# Mutating a minibinder against a Brachybacterium metal-binding protein

The target is a metal-binding protein from Brachybacterium, or possibly one domain of it.

Target sequence: MTTDTPAPTELDQALRLDVVDLVGRVGTHRHVERSVPAPGDEQIGSLAMTVPTGADITVEAELESVVEGIYVHGTVSSHLEGECSRCLDPVDQDVTARIGELFMYPEKVPAEEREDTALLEDDEAPLGPLVRDSLAMDAEERPLCRPDCPGLCSQCGFRMEEDPEHEHEVIDGRFAALQGFFANSDDSAEGTDPEPTEGTDAVDTNSTDRPGQDA

The site spans target strands (including Val66, Tyr71 and Arg98 to Leu102), a helical stretch (Leu130 to Asp138) and loops carrying Glu68 and Asp116.

Starting 70-residue binder: SRLERWRRNLRALIEAYKQPGVAWPNKYYLRRRIWEYADYFKEVGDEEGLRILREESNKPLWIMLSFHLR

The predicted pose of the binder on its target:
Amino acid sequence: MTTDTPAPTELDQALRLDVVDLVGRVGTHRHVERSVPAPGDEQIGSLAMTVPTGADITVEAELESVVEGIYVHGTVSSHLEGECSRCLDPVDQDVTARIGELFMYPEKVPAEEREDTALLEDDEAPLGPLVRDSLAMDAEERPLCRPDCPGLCSQCGFRMEEDPEHEHEVIDGRFAALQGFFANSDDSAEGTDPEPTEGTDAVDTNSTDRPGQDA
Amino acid sequence: SRLERWRRNLRALIEAYKQPGVAWPNKYYLRRRIWEYADYFKEVGDEEGLRILREESNKPLWIMLSFHLR
């Protein structure tokens, strides 16, 4: 279990491209369109935006036979879902990621470099890791329902877009007896939220503090 | 200059990519960054940046880059 090579997932098994028709035929090429449903045994995407189980993951690529192996380039597309990092509203994202990878014949790669090189396996190109990583890299880490989402009030959870003038007039109870004293020295008595910031929203804490999933 | 900074950044990415034992997915991340620099240097026609890609990449990386740059 602690090797540097992870065990194959359902995605890894579903995205092995048979390339026997191209092996050794330098200069030939083939277009591939492959759609697979996102498997339920892993989360694909970022911590915040994931491909729902069963949603299509589509690879559109050209496979080109070259001396060293099979060059695959094209796009990976899918639909991702999550929650706004500021207000928790549902968000979605369509991703189309550019991909390119040379899957080399193993005999053309020195043994010390094989761990670091994409390799053909039994006349197949294993696209699973490439697809997983491309979607993960392009998935939003801190999605917003809109670019200027005002988020939630840090004191009461009120949705700021519904009342942007929403403010709290109440001072912390420990300081209420001192309000008259401080009113002459600063603005602590006037009921303006002292430090309303985007960084105090529960969404940001929940989104950034959650451990990774079953990884 | 900006180009000189980009050339230095590219060299650092290539050297990191060549380190043995770079675990997936960090190797994919490094490759995507190197592609971005390759696209930039091709677009602006910077011959020194393109030379760095060709001469300082290891063989598997350069073969992939050469097809990317076509």

All structures and binding outcomes here are computed rather than measured. Mutations are always in the binder, and each mutant is made from the current lead, initially the starting design.

## 1. Lys27Leu + Phe67Gln

Lys27 forms a salt bridge with target Asp116, and Phe67 rests on target Val66 and Tyr71. If built, would this mutant bind better than the starting design?

Result: Probably not; it is predicted to fall short. No reliable binding pose emerges. Losing either the charge pair or the aromatic contact could be responsible.

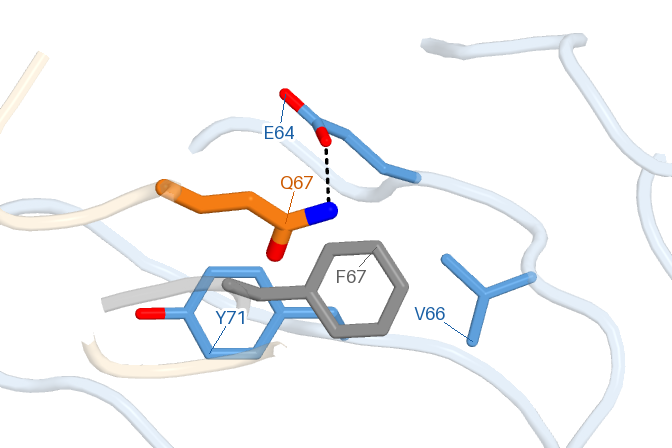
Phe67Gln near target Glu64, Val66 and Tyr71, with the old side chain gray, the new one orange and target residues blue. In every panel, a dashed line is a polar contact in that particular model; the text counts only contacts that most of the models share.

## 2. Lys27Asn + Arg32Asn + Trp35Ser

Lys27 and Arg32 pair with target Asp116 and Asp138, while Trp35 covers target Ile99 and Gly100. Are these mutations likely to hurt the interaction?

Result: Yes, weaker binding is predicted, and the binder's placement is uncertain. Short polar side chains probably cannot replace the charges and the broad ring, though their effects cannot be separated.

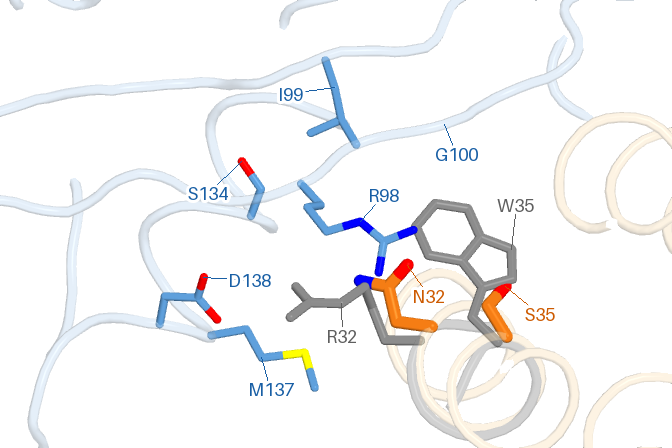
Arg32Asn + Trp35Ser, overlaid on the earlier pose, near target Ile99, Gly100, Met137 and Asp138.

## 3. Lys27Val + Phe67Asp + Arg70Phe

Lys27 and Arg70 form salt bridges with target Asp116 and Glu64, and Phe67 contacts target Val66 and Tyr71. True or false: these mutations change binding very little.

Result: False; predicted binding deteriorates, with no dependable pose. The mutant removes positive charges facing acids and puts an acid at a hydrophobic patch, any of which may hurt.

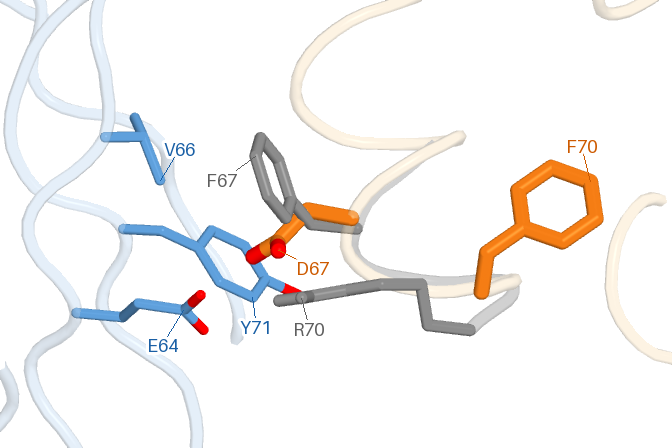
Phe67Asp + Arg70Phe, overlaid on the earlier pose, near target Glu64, Val66 and Tyr71.

## 4. Trp24Ala + Tyr29Met

In binder helix 2, Trp24 lies against target Asp133 and Tyr29 against target Met137. How does this mutant's affinity compare with the current lead's?

Result: It is predicted to outperform it by far, and becomes the current lead. Ala24 only grazes Asp133, Met29 keeps the Met137 contact, and binder Lys27 stops packing against target Asp116. Shedding a bulky ring beside an acid may help, as may a flexible methionine; neither is tested alone.

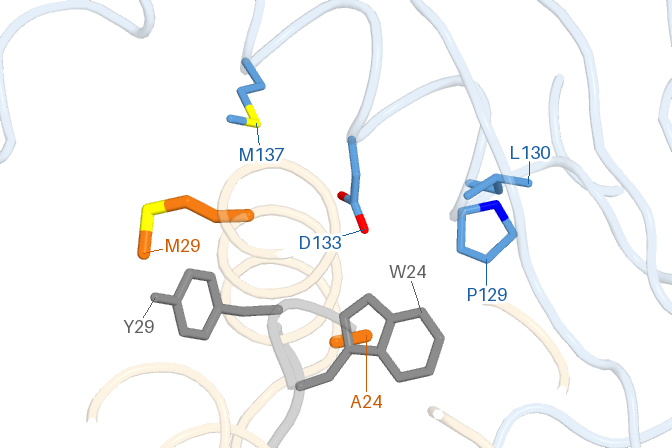
Trp24Ala + Tyr29Met near target Leu130, Asp133 and Met137.

## 5. Trp6Tyr + Arg31Leu + Tyr37Lys

Trp6 and Tyr37 touch Asp209 in the target's tail. Arg31 pairs with target Glu101 and hydrogen-bonds to the Gly100 backbone. Do these mutations make a better binder?

Result: No, predicted binding is about the same, so the current lead stays. The tail contacts vanish, Leu31 rests on Gly100 and the pose shifts. A new hydrogen bond from binder His68 to target Arg98 may offset the losses.

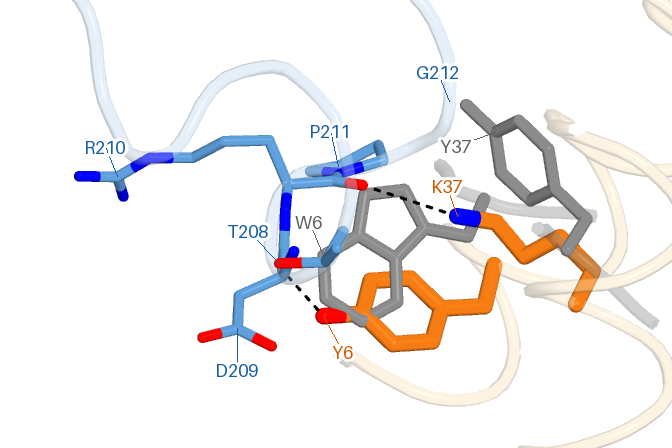
Trp6Tyr + Tyr37Lys near target Asp209, Arg210 and Pro211.

## 6. Pro60Phe

Pro60, in binder helix 4, lightly brushes target Leu102 and Met104. Would this mutant beat the current lead?

Result: Probably not; it is predicted to fall far short. Phe60 packs against Met104, so the contacts do not explain the drop. Proline's compact size or backbone constraint may matter.

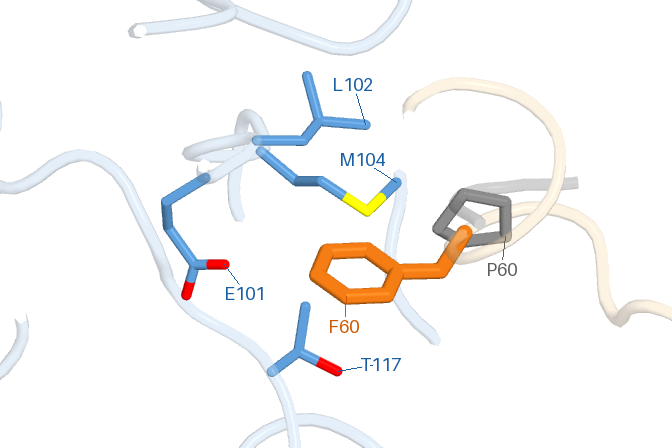
Pro60Phe near target Leu102 and Met104.

## 7. Tyr40Arg

Tyr40, in binder helix 2, leans on target Pro211. Is this mutation likely to harm binding?

Result: Yes, the prediction is worse. Arg40 finds no lasting partner and the pose shifts. Aromatic rings stack well on proline, so losing that contact is a plausible cause.

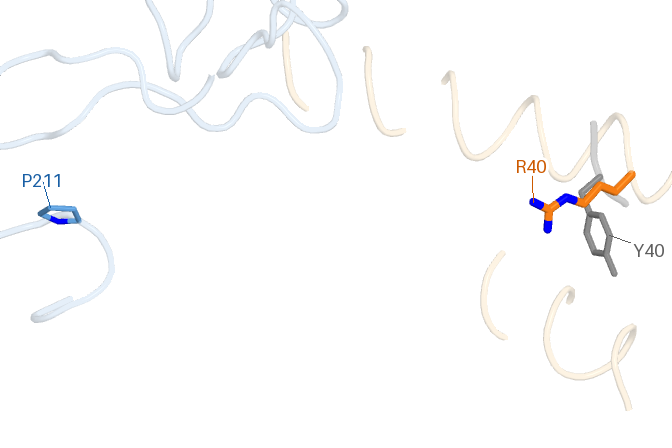
Tyr40Arg near target Pro211.

## 8. Ala24Gly + Glu36Arg + Lys59Gly

Ala24 grazes target Asp133, Glu36 has no stable partner, and Lys59 pairs with target Glu68. True or false: binding changes very little.

Result: False; modelled binding deteriorates sharply. The Glu68 salt bridge goes and Arg36 meets target Pro196. The shifted binder gains other tail contacts, but its Trp35 leaves target Ile99 and Gly100. The glycines may also loosen their helices.

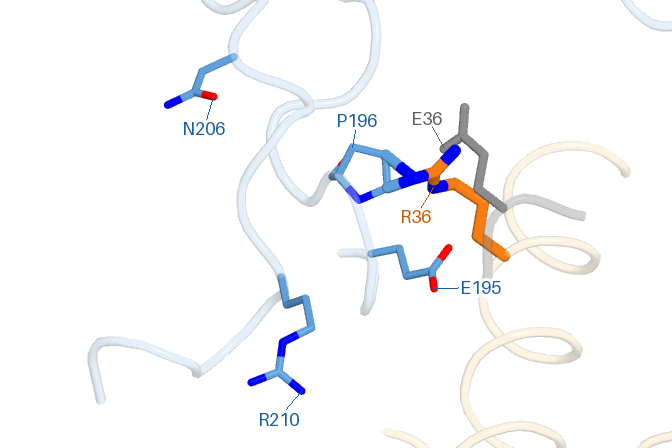
Glu36Arg near target Glu195 and Pro196.

## 9. Lys27Leu

Lys27 now hydrogen-bonds to the backbone of target Asp116. How does this mutant compare with the current lead in affinity?

Result: It is predicted to fall far short. Leu27 makes no persistent contact, and binder Tyr28 loses target Asp133. This isolates position 27, where the likely problem is that leucine's side chain cannot donate a hydrogen bond.

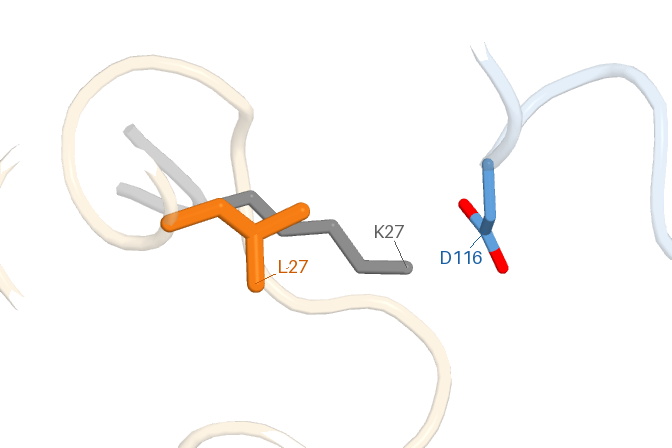
Lys27Leu near target Asp116.

## 10. Ala24Glu + Phe67Gln

Ala24 sits just beside target Asp133, while Phe67 covers target Glu64, Val66 and Tyr71. Does this pair make a better binder?

Result: No, a much worse one is predicted, with no trustworthy pose. Glu24 may repel nearby acids, and Gln67 lacks a ring to cover the hydrophobic patch.

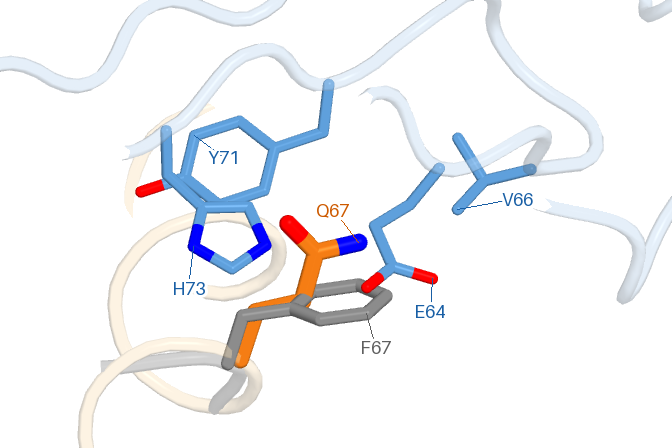
Phe67Gln, overlaid on the earlier pose, near target Glu64, Val66, Tyr71 and His73.

## 11. Trp6Lys + Arg32Glu

Trp6 touches target Asp209. Arg32 lies along target Met137 and pairs with Asp138. If made, would this mutant bind better than the current lead?

Result: Probably not; it is expected to fall short. Lys6 has no steady partner, Glu32 only skims target Arg98, and binder Trp35 loses target Ile99 and Gly100 as the pose shifts. Charge reversal near Asp138 seems the likelier cause, since mutant 5 tolerates losing Trp6.

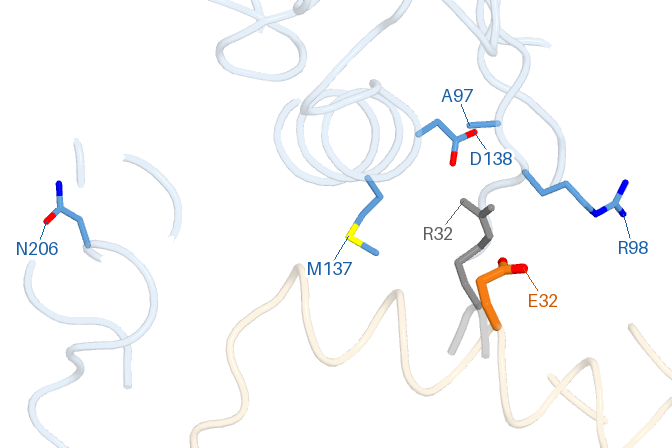
Arg32Glu near target Arg98, Met137 and Asp138.

## 12. Pro25Ser

Pro25, early in binder helix 2, presses on target Asp133. Is this mutation likely to hurt the interaction?

Result: No, it is predicted to help greatly, and the mutant becomes the current lead. Ser25 hardly touches Asp133, but binder His68 now packs against and hydrogen-bonds to target Arg98. Removing proline's rigid ring may let the binder settle more favorably.

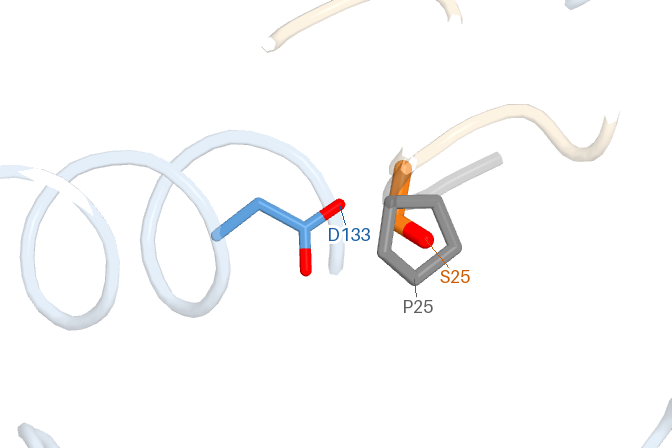
Pro25Ser near target Asp133.

## 13. Gly21Trp + Val22Arg

In a binder loop, the Gly21 backbone hydrogen-bonds to target Asp116, which Val22 brushes. True or false: these mutations leave binding nearly unchanged.

Result: False; computed binding deteriorates greatly. Arg22 pairs with Asp116 and bonds to the target's Glu115 backbone, while Trp21 has no stable contact. The pose shifts, and binder Lys27 and Tyr28 lose their hydrogen bonds to the target backbone, which may outweigh the gains.

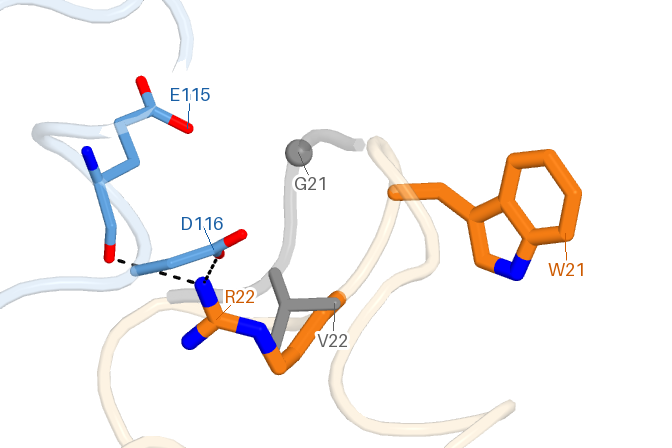
Gly21Trp + Val22Arg near target Glu115 and Asp116, with the old binder overlaid on the new pose.

## 14. Arg5Ile + Ala23Ser + Arg33Ala

Arg5 forms a salt bridge with target Asp214; Ala23 and Arg33 have no regular target contact. How does this mutant's affinity compare with the current lead's?

Result: It is predicted to outperform it, and becomes the current lead. Ile5 and Ala33 make no steady contact, Ser23 grazes target Asp116, and binder Ser25 gains a hydrogen bond to target Asp133. That bond may contribute, but no single mutation can be credited.

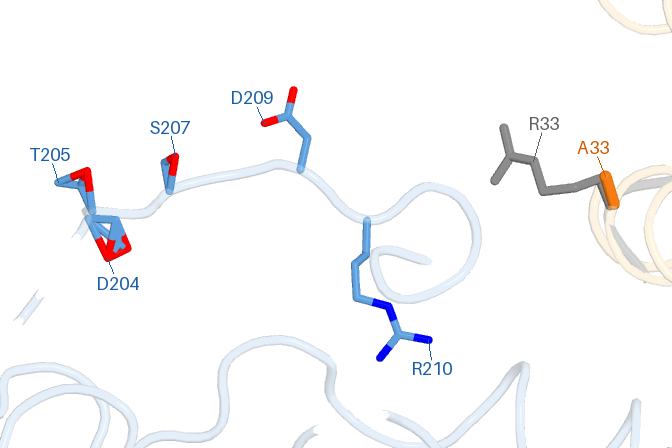
Arg33Ala near target Asp204, Ser207 and Asp209.

## 15. Ser25Leu + Tyr28Ser

Ser25 hydrogen-bonds to target Asp133. Tyr28 bonds to the target's Arg98 backbone and nestles among its Ile99, Leu130, Asp133 and Ser134. Do these mutations improve the binder?

Result: No, predicted binding is far worse. Leu25 contacts target Asp133 and Met137, but Ser28 scarcely reaches Leu130 and Met137. The pose shifts and binder Trp35 loses its strand contacts. The missing tyrosine ring, which spans target strand and helix, is a likely but unisolated cause.

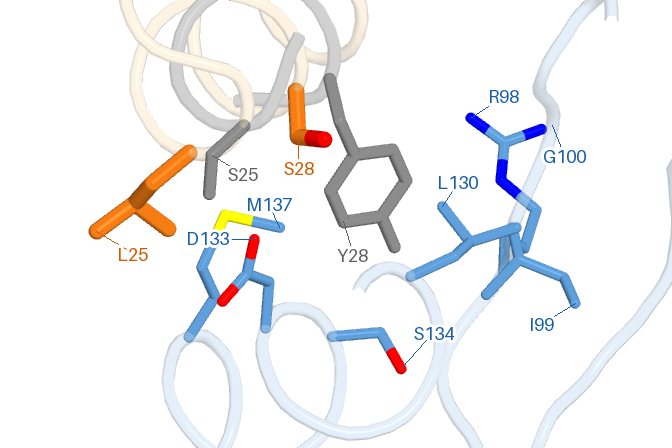
Ser25Leu + Tyr28Ser near target Arg98, Ile99, Leu130, Asp133 and Met137.

## 16. Trp6Ile + Ala24Arg

Trp6 now lacks a steady partner, and Ala24 lightly touches target Glu101, Asp116 and Ala118. Would this mutant beat the current lead?

Result: Probably not; they are predicted to be even, so the current lead stays. Ile6 remains unengaged. Arg24 pairs with Glu101 and lies along target Asp116 to Ala118; the cost of immobilizing and desolvating arginine may cancel that gain.

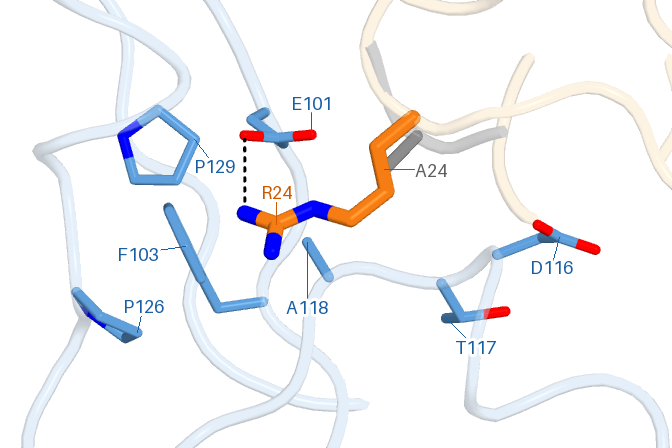
Ala24Arg near target Glu101, Asp116, Thr117 and Ala118.

## 17. Gly21Ser + Pro60Trp

Gly21 skims target Asp116, and Pro60 skims target Leu102 and Met104. Are these mutations likely to weaken binding?

Result: Yes, a large loss is predicted. Ser21 has no lasting contact, while Trp60 packs against target Met104, Val109, Glu113 and Thr117 and hydrogen-bonds to Glu113. The pose shifts, breaking the bonds from binder Lys27 and Tyr28 to the target backbone. As in mutant 6, a large ring seems to suit position 60 poorly, though Ser21 may contribute.

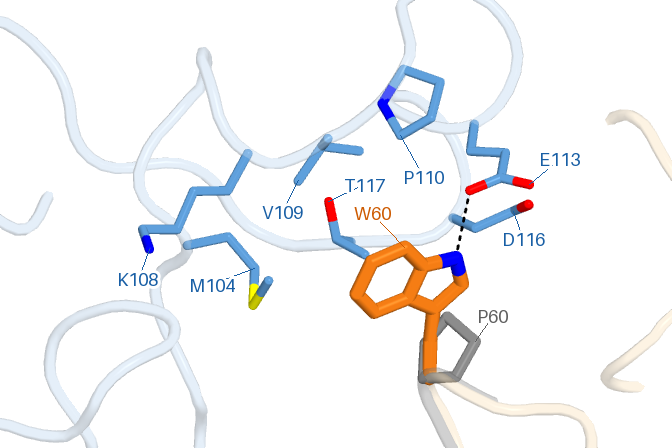
Pro60Trp near target Met104, Val109, Glu113 and Thr117, with the old binder overlaid on the new pose.

## What the target wants

The best design is mutant 14, predicted to bind far better than the start. It carries Arg5Ile + Ala23Ser + Trp24Ala + Pro25Ser + Tyr29Met + Arg33Ala.

Final sequence: SRLEIWRRNLRALIEAYKQPGVSASNKYMLRRAIWEYADYFKEVGDEEGLRILREESNKPLWIMLSFHLR

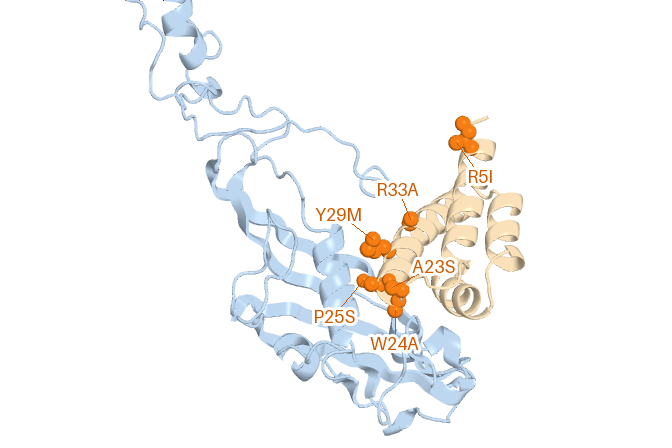
The final complex, with the target pale blue, the binder pale orange and side chains that differ from the start as orange spheres.

The predictions favor an aromatic core on the binder: Tyr28 between target strand and helix, Trp35 over target Arg98 to Gly100, and Phe67 on target Val66 and Tyr71, although each is mutated only alongside other positions. Binder Met29, Ile63 and Met64 add hydrophobic packing.

Around this core, they favor Lys27 bonding to the target's Asp116 backbone and serine over proline at binder position 25. Binder Arg32, Lys59 and Arg70 complement target Asp138, Glu68 and Glu64, while binder Asp39 and His68 engage target Arg98. Binder positions 6 and 31 appear more forgiving, and 24 accepts alanine or arginine.

The predictions argue against large aromatics at binder position 60, leucine at 27, arginine at 40 and, less certainly, acids at 24, 32 or 67. Extra contacts are not favored when they come at the cost of Trp35's packing or the hydrogen bonds of Lys27 and Tyr28.